Scientist: The target is a DUF465 domain-containing protein from Desulfovibrionaceae: MLDWFKTKFHEHRERRRIARELEPESFRVLARELRDLAVIAQRLWPRQHKFYAKIKRIQAEMEQLDKLASKPEFRRLSPEKRMQLRQSLIQSRDQLIETVQTAPSPTSMLQ

The starting binder is this nanobody: EVQLVESGGGVVQPGRSLRLSCAASGFSIRDDSHHWVRQAPGKGLEWIGNIFYNGGKGYNPSLKSLVTISRDDSTNTLYLQMNSLRAEDTAIYYCARIYYSDGYPPAQDYWGKGTLVTVSS

Structure prediction before any mutation:
């Protein structure tokens, strides 16, 4: 009895968490966070570095995603596809944060 | 005109705390994302952390236990609290604004002139 209630409570909380994470605004927030990080990362990395082009591409893609996530058509994507997109965005954000944190070492940038 | 003015730098002993301010004018700080970045003498830029337009915060993990970013919308001012200062924290500290416009040029960034913090016995 008690284990059944704990399981149902956990399942309810998980469903509510997933529903919030799949709202279009959640994707717009991630897109804006990625754009913000991409702008500052472009200042931290030299223009010649191979990561610079990747950072600029991320910024452009997130500008497009922000627009797409504001459209009604976005909700027509299945919850599964929206979850896959969300996981990809979180991975990209984590990679970009790491890029910002590990920007060229001061010793490697001595002039 | 858009301006960011850092203040609160100076000479401080190791182990002490210091709060830096970034006074903004020409825009409202609550509408944009803001970053703190530092540059030690002869070194490149090091990201300290940020506050997103929505109030969410991010920090450099190597500094996370030592720094706190906050803002006061009523005074249009950003803050960087730094604790347990060390000699390697000697740097020029900048605040930066990320302004978003629609279109294909990337968002614009605006930087203050910086404030010097020297951690010395």
């Amino acid at each position: 009895m008690l284990d059944w209630f704990k399981t149902k409570f956990h399942e309810h909380r998980e469903r509510r968490r997933i529903a919030r994470e799949l709202e279009p605004e959640s994707f717009r927030v991630l897109a804006r966070e990625l754009r913000d990080l991409a702008v500052i990362a472009q200042r931290l990395w030299p223009r010649q570095h191979k990561f610079y082009a990747k950072i600029k591409r991320i910024q452009a893609e997130m500008e497009q995603l922000d627009k797409l996530a504001s459209k009604p058509e976005f909700r027509r994507l299945s919850p599964e596809k929206r979850m896959q997109l969300r996981q990809s965005l979180i991975q990209s954000r984590d990679q970009l944060i790491e890029t910002v944190q590990t920007a060229p070492s001061p010793t490697s940038m001595l002039q | 005109e858009v301006q960011l003015v850092e203040s609160g730098g100076g000479v401080v002993q190791p182990g002490r705390s210091l709060r830096l301010s970034c006074a903004a004018s020409g825009f409202s700080i609550r509408d944009d994302s803001h970053h703190w970045v530092r540059q030690a003498p002869g070194k490149g830029l090091e990201w300290i952390g940020n506050i997103f337009y929505n109030g969410g915060k991010g920090y450099n993990p190597s500094l996370k236990s030592l720094v706190t970013i906050s803002r006061d919308d009523s005074t249009n001012t950003l803050y960087l609290q730094m604790n347990s200062l060390r000699a390697e924290d000697t740097a020029i500290y900048y605040c930066a604004r990320i302004y978003y416009s629609d279109g294909y040029p990337p968002a614009q960034d605006y930087w203050g002139k910086g404030t010097l913090v020297t951690v010395s016995s």

Where do they meet?

Colleague: On a helical surface of the target. Numbering sequentially along each chain, rather than by an antibody scheme, the binder's Ser33, His35, Phe52 and Tyr100 surround target Asp36. Binder Asp109 pairs with target Arg43, while the framework's Leu45, Trp47 and Trp111 cover target Leu44, Val100 and Ile40. Every structure here is modeled and every binding outcome predicted, with nothing measured.

Scientist: What does Y100P do in CDR3?

Colleague: It ranks worse than the start. Binder Tyr100 hydrogen-bonds to the backbone of target Arg32 and Asp36 and lies against Arg35 and Asp36. With proline, the binder cannot be placed reliably, perhaps because proline lacks that reach and constrains the loop.

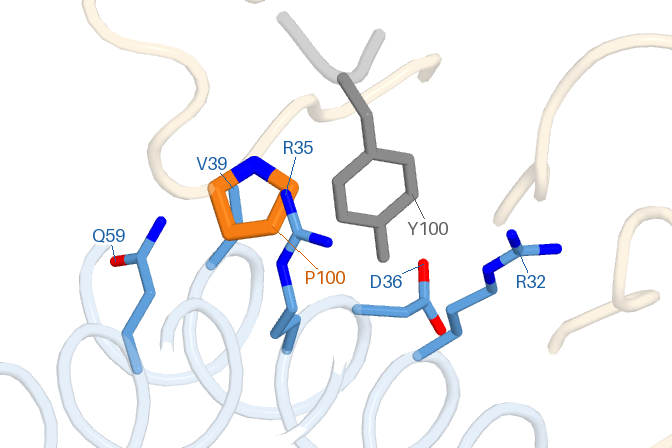
Y100P on the earlier pose, with the old side chain gray, the new one orange, and target residues including Arg32, Arg35 and Asp36 blue. Dashes in these pictures mark polar contacts in a single prediction; the text follows the consensus of the predictions, so the two can differ.

Scientist: And Y104N, further along that loop?

Colleague: The ranking hardly moves, so the start stays. Neither side chain touches the target consistently, and binder Asp109 stops resting against target Arg43 at no evident cost.

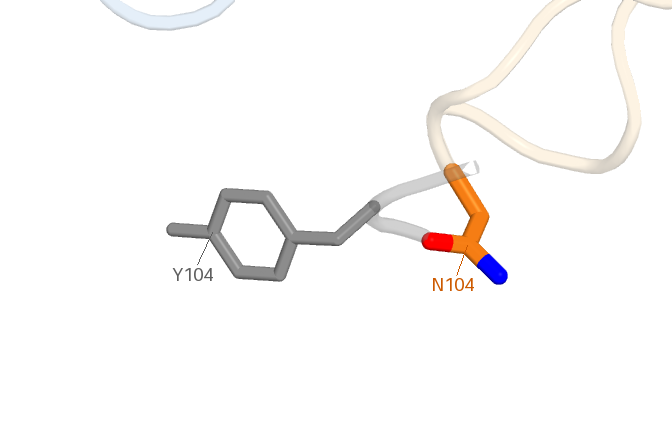
Y104N, with the old binder laid onto the new pose and no target residue nearby.

Scientist: What about H35K in CDR1?

Colleague: That variant ranks far worse. Binder His35 hydrogen-bonds to target Asp36 and sits against Ile40, whereas lysine leaves no dependable pose. A positive charge beside aspartate sounds attractive, but a flexible chain probably cannot reproduce the ring's fit.

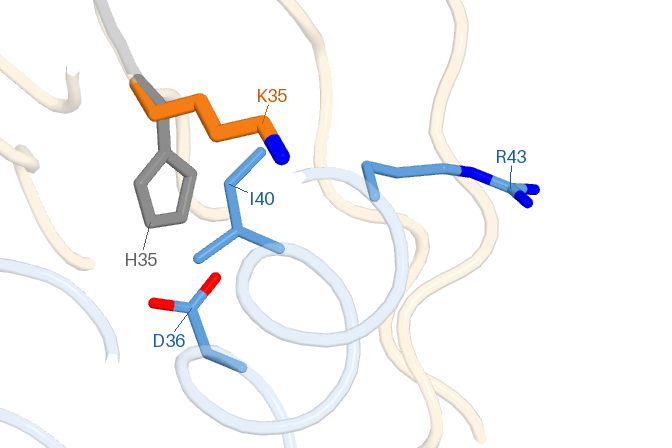
H35K on the earlier pose, with target Asp36, Ile40 and Arg43.

Scientist: How does R30S fare, also in CDR1?

Colleague: It ranks about level with the start and is not kept. Neither residue holds a target contact. Elsewhere, target Asp36 trades a hydrogen bond from binder His35 for one from Tyr100.

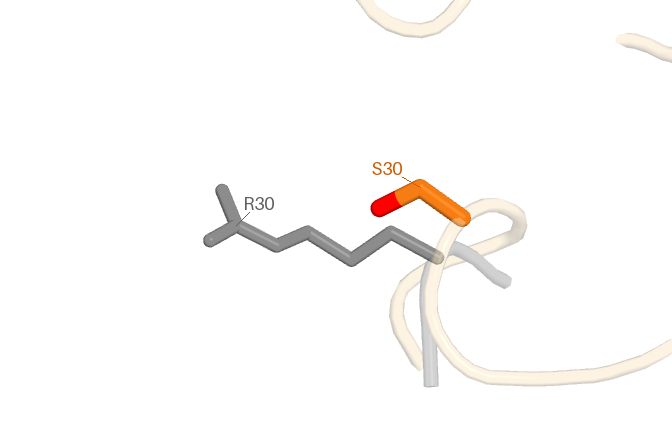
R30S, with no target residue close enough to draw.

Scientist: What happens with Y100R?

Colleague: It ranks worse. The binder's tyrosine lies along target Arg32, Arg35 and Asp36, but arginine gives no convincing placement. Repulsion from those two target arginines may outweigh any attraction to Asp36.

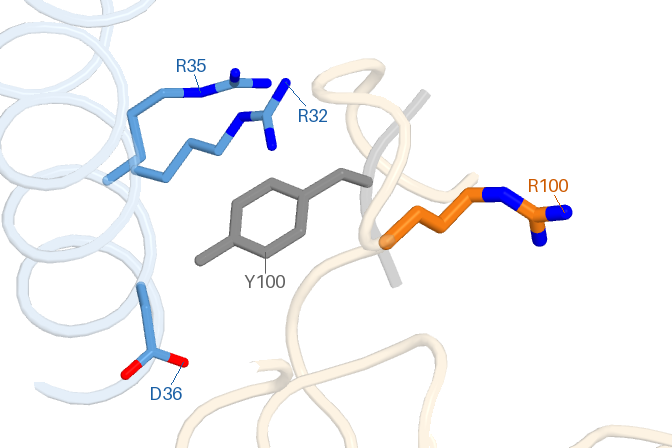
Y100R on the earlier pose, beside target Arg32, Arg35 and Asp36.

Scientist: And S28T in CDR1?

Colleague: This ranks better and becomes the best design so far. The contacts don't explain why: neither serine nor threonine engages the target steadily, and the packing lost between binder Asp109 and target Arg43 is also lost with Y104N.

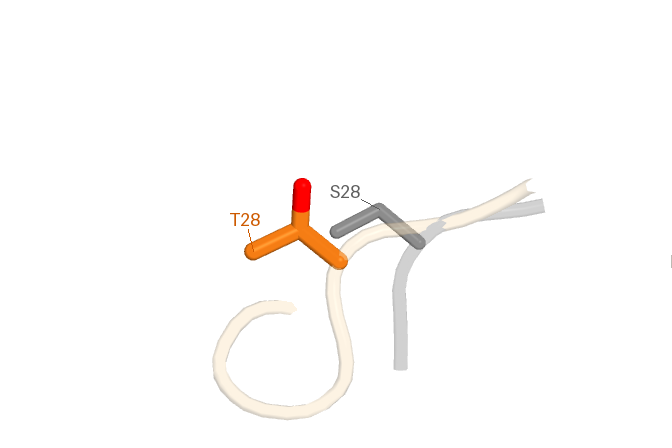
S28T, with no target residue nearby.

Scientist: What comes of adding N54T/Y100H, in CDR2 and CDR3?

Colleague: The pair ranks better, and both are carried forward. Binder Asn54 hydrogen-bonds to target Glu33, while Thr54 only grazes Glu33 and Val29. Binder Tyr100, in this background, rests on target Arg32 and Arg35, and His100 adds Asp36. A smaller polar ring may suit that charged patch, but neither substitution can be credited alone.

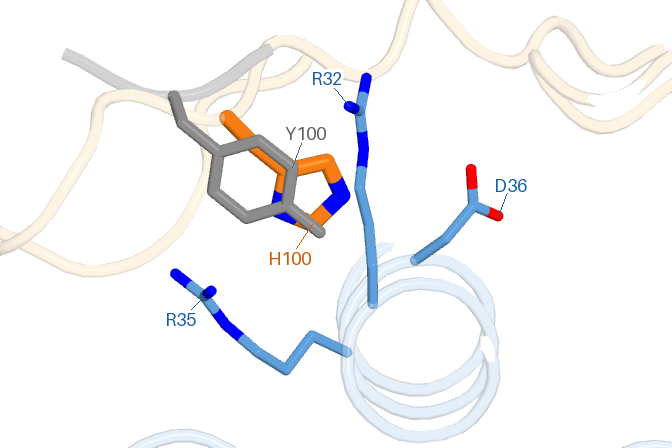
Y100H, with target Arg32, Arg35 and Asp36.

Scientist: How about D32W in CDR1?

Colleague: It ranks far worse than the best design so far. Binder Asp32 forms a salt bridge with target Arg32, and tryptophan offers no lasting contact in exchange. The binder's Asp31 and His100 also let go of Arg32, and its Ser33 loses a hydrogen bond to target Asp36. New packing of binder Tyr99 on target Arg35 apparently cannot compensate.

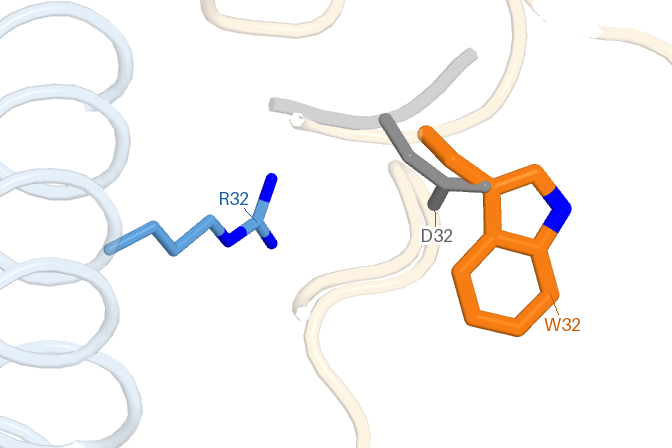
D32W, with target Arg32.

Scientist: And next door, S33Y?

Colleague: That too ranks far worse. Binder Ser33 hydrogen-bonds to target Asp36, and with tyrosine the pose becomes uncertain. Both carry a hydroxyl, but tyrosine holds it much farther out, on a ring that probably doesn't fit.

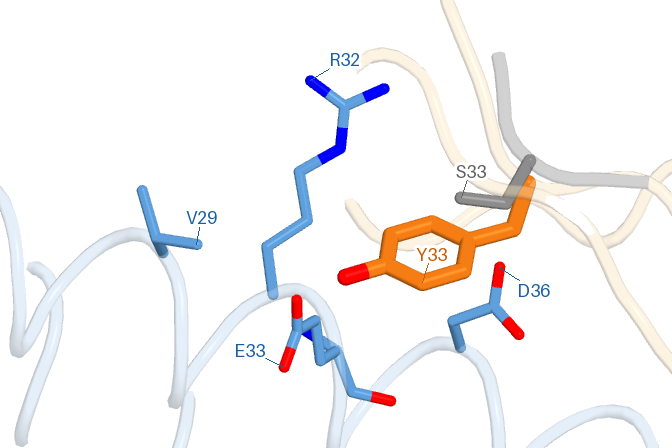
S33Y on the earlier pose, with target Val29, Arg32, Glu33 and Asp36.

Scientist: What does Y53E do in CDR2?

Colleague: It ranks better and is kept. Binder Tyr53 leans on target Arg32, which glutamate only brushes, so a new salt bridge is not the explanation. The pose shifts, bringing binder Trp47, Phe52 and Asn60 against target Leu37, Arg32 and Ile97, respectively. Binder Asp31 and Asp32 lose their bonds to Arg32, and His35 leaves target Ile40. The gain may come from this new seating, or from general attraction between the acid and the arginine.

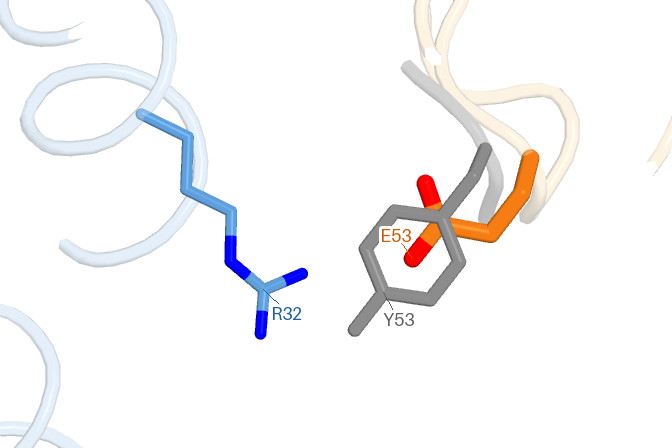
Y53E near target Arg32, with the old binder laid onto the new pose.

Scientist: And G58I in the same CDR?

Colleague: The variant ranks worse. Binder Gly58 scarcely reaches target Glu33, whereas isoleucine settles on target Ile97. The pose moves, adding packing on target Ile40 and Val100, but binder His35 loses its hydrogen bond to Asp36, and binder Phe52 and Asn60 lose their newly gained contacts. Extra hydrophobic contact seems not to repay those losses.

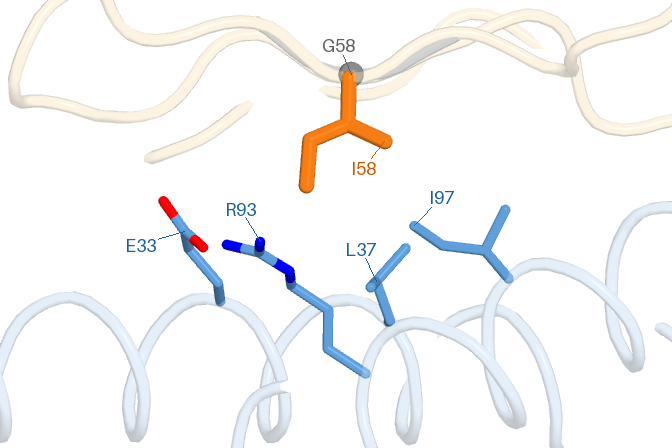
G58I with target Glu33, Leu37, Arg93 and Ile97, the old binder laid onto the new pose.

Scientist: What about D102P in CDR3?

Colleague: It ranks far worse. Neither residue has a stable target contact, yet the binder shifts, its His35 regaining target Ile40 and its Asn60 leaving target Ile97. Those changes hardly explain so large a drop; proline may distort the loop.

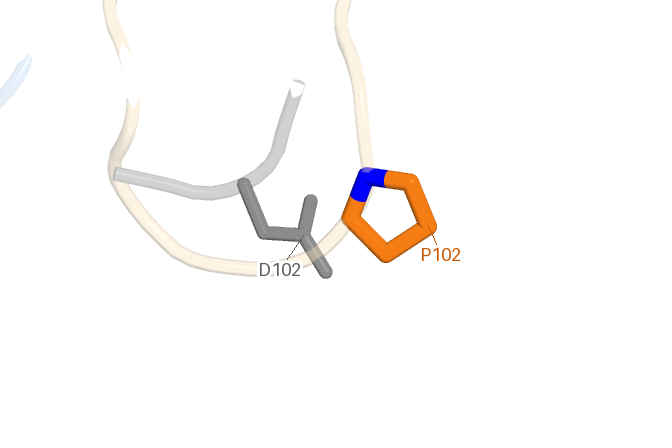
D102P, with no target residue close enough to show.

Scientist: How does I98Y do, near the start of CDR3?

Colleague: Far worse is how it ranks as well. Binder Ile98 nestles against target Asp36, Val39 and Ile40, and the tyrosine variant finds no trustworthy arrangement. This largely nonpolar spot probably accommodates a compact branched chain more easily than a long aromatic one.

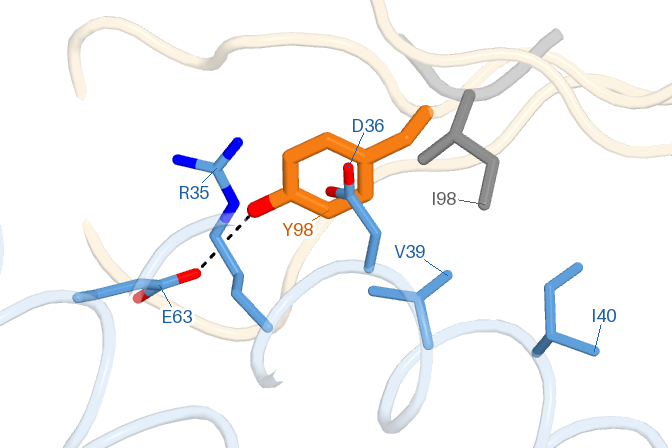
I98Y, with target residues including Asp36, Val39 and Ile40.

Scientist: And H35Y/N50R, spanning CDR1 and CDR2?

Colleague: Together they rank worse, so neither is kept. Binder Tyr35 preserves histidine's hydrogen bond to target Asp36 and adds packing on Leu37 and Ile40. Binder Arg50 forms a salt bridge with target Glu33, which Asn50 only skims. The framework also reaches target Pro106 and Leu110, though binder Asn60 leaves Ile97. These richer contacts don't account for the decline, and neither substitution can be singled out.

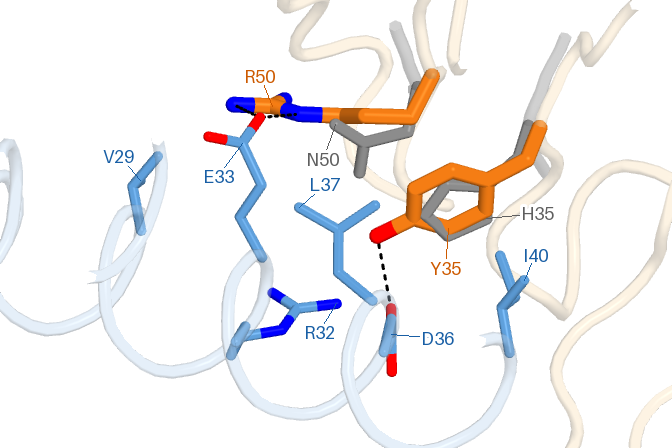
H35Y/N50R, with target residues including Glu33, Asp36, Leu37 and Ile40.

Scientist: What does E53D change?

Colleague: The rank is essentially unchanged, and Glu53 stays. Both binder acids make only glancing contact with target Arg32, which suggests that their exact length matters little.

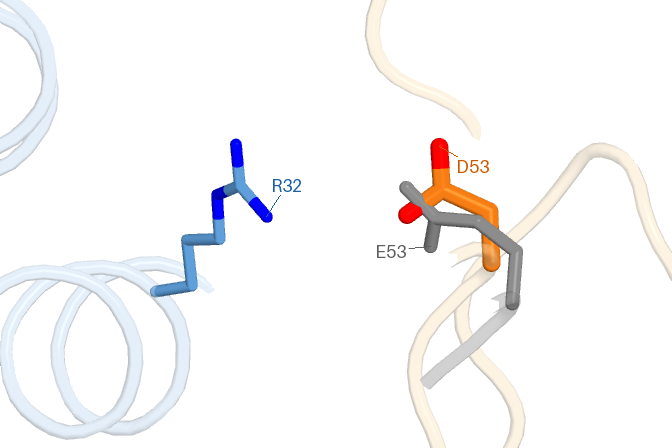
E53D, with target Arg32.

Scientist: And D109A, at the base of CDR3?

Colleague: It ranks better and is retained. Binder Asp109 gives up its salt bridge with target Arg43, and alanine just grazes Val39. Elsewhere, binder His35 and Val37 close onto target Ile40, and binder Gly44 gains a backbone-to-backbone hydrogen bond with target Gln101, while binder Asn60 and Ala107 leave target Ile97 and Val39. The benefit may lie in letting the framework sit more snugly.

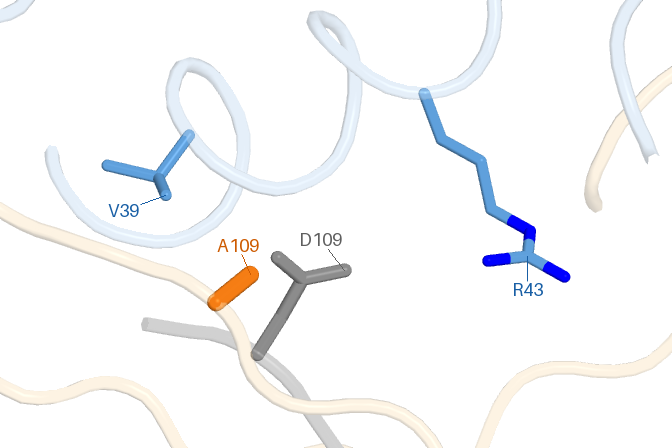
D109A, with target Val39 and Arg43.

Scientist: Which design comes out best overall?

Colleague: The one carrying S28T/Y53E/N54T/Y100H/D109A. It ranks far better than the start, with a confidently predicted interface: EVQLVESGGGVVQPGRSLRLSCAASGFTIRDDSHHWVRQAPGKGLEWIGNIFETGGKGYNPSLKSLVTISRDDSTNTLYLQMNSLRAEDTAIYYCARIYHSDGYPPAQAYWGKGTLVTVSS

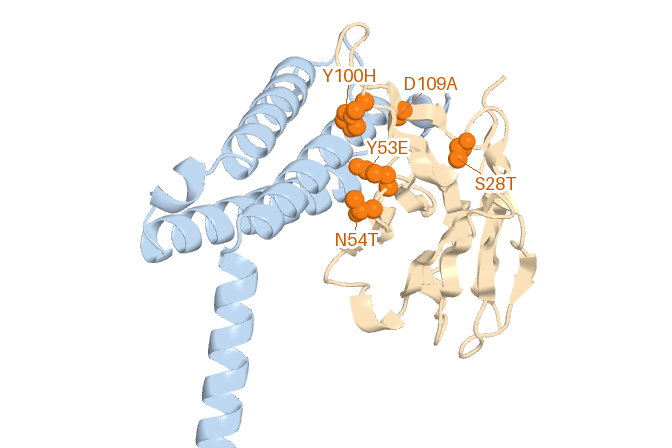
The final complex, with the target pale blue, the binder pale orange and the side chains that differ from the start as orange spheres.

Scientist: So what does this target want from a binder?

Colleague: The predictions favor a polar anchor surrounded by hydrophobic packing. The binder's small Ser33 and its His35 ring hydrogen-bond to target Asp36. Branched Ile98 covers target Asp36 and Val39, and aromatic Phe52 lies across target Val29, Arg32 and Glu33.

The framework carries much of the rest. Its nonpolar Val37, Leu45, Trp47 and Trp111 together cover target Leu37, Ile40, Arg43, Leu44 and Ile97. The backbone of binder Gly44 and Leu45 bonds to that of target Val100, Gln101 and Ala103, while binder Gln39 and Lys43 hydrogen-bond to target Ser105.

Around this core, the predictions favor an acid at binder position 53, alanine at 109, Thr54 and His100 as a pair, and Thr28 for reasons the contacts don't reveal. They disfavor tyrosine at 33 or 98, tryptophan at 32, isoleucine at 58, lysine at 35, arginine at 100, and proline at 100 or 102. Preserving the fit around target Asp36 appears to count for more than adding contacts or salt bridges.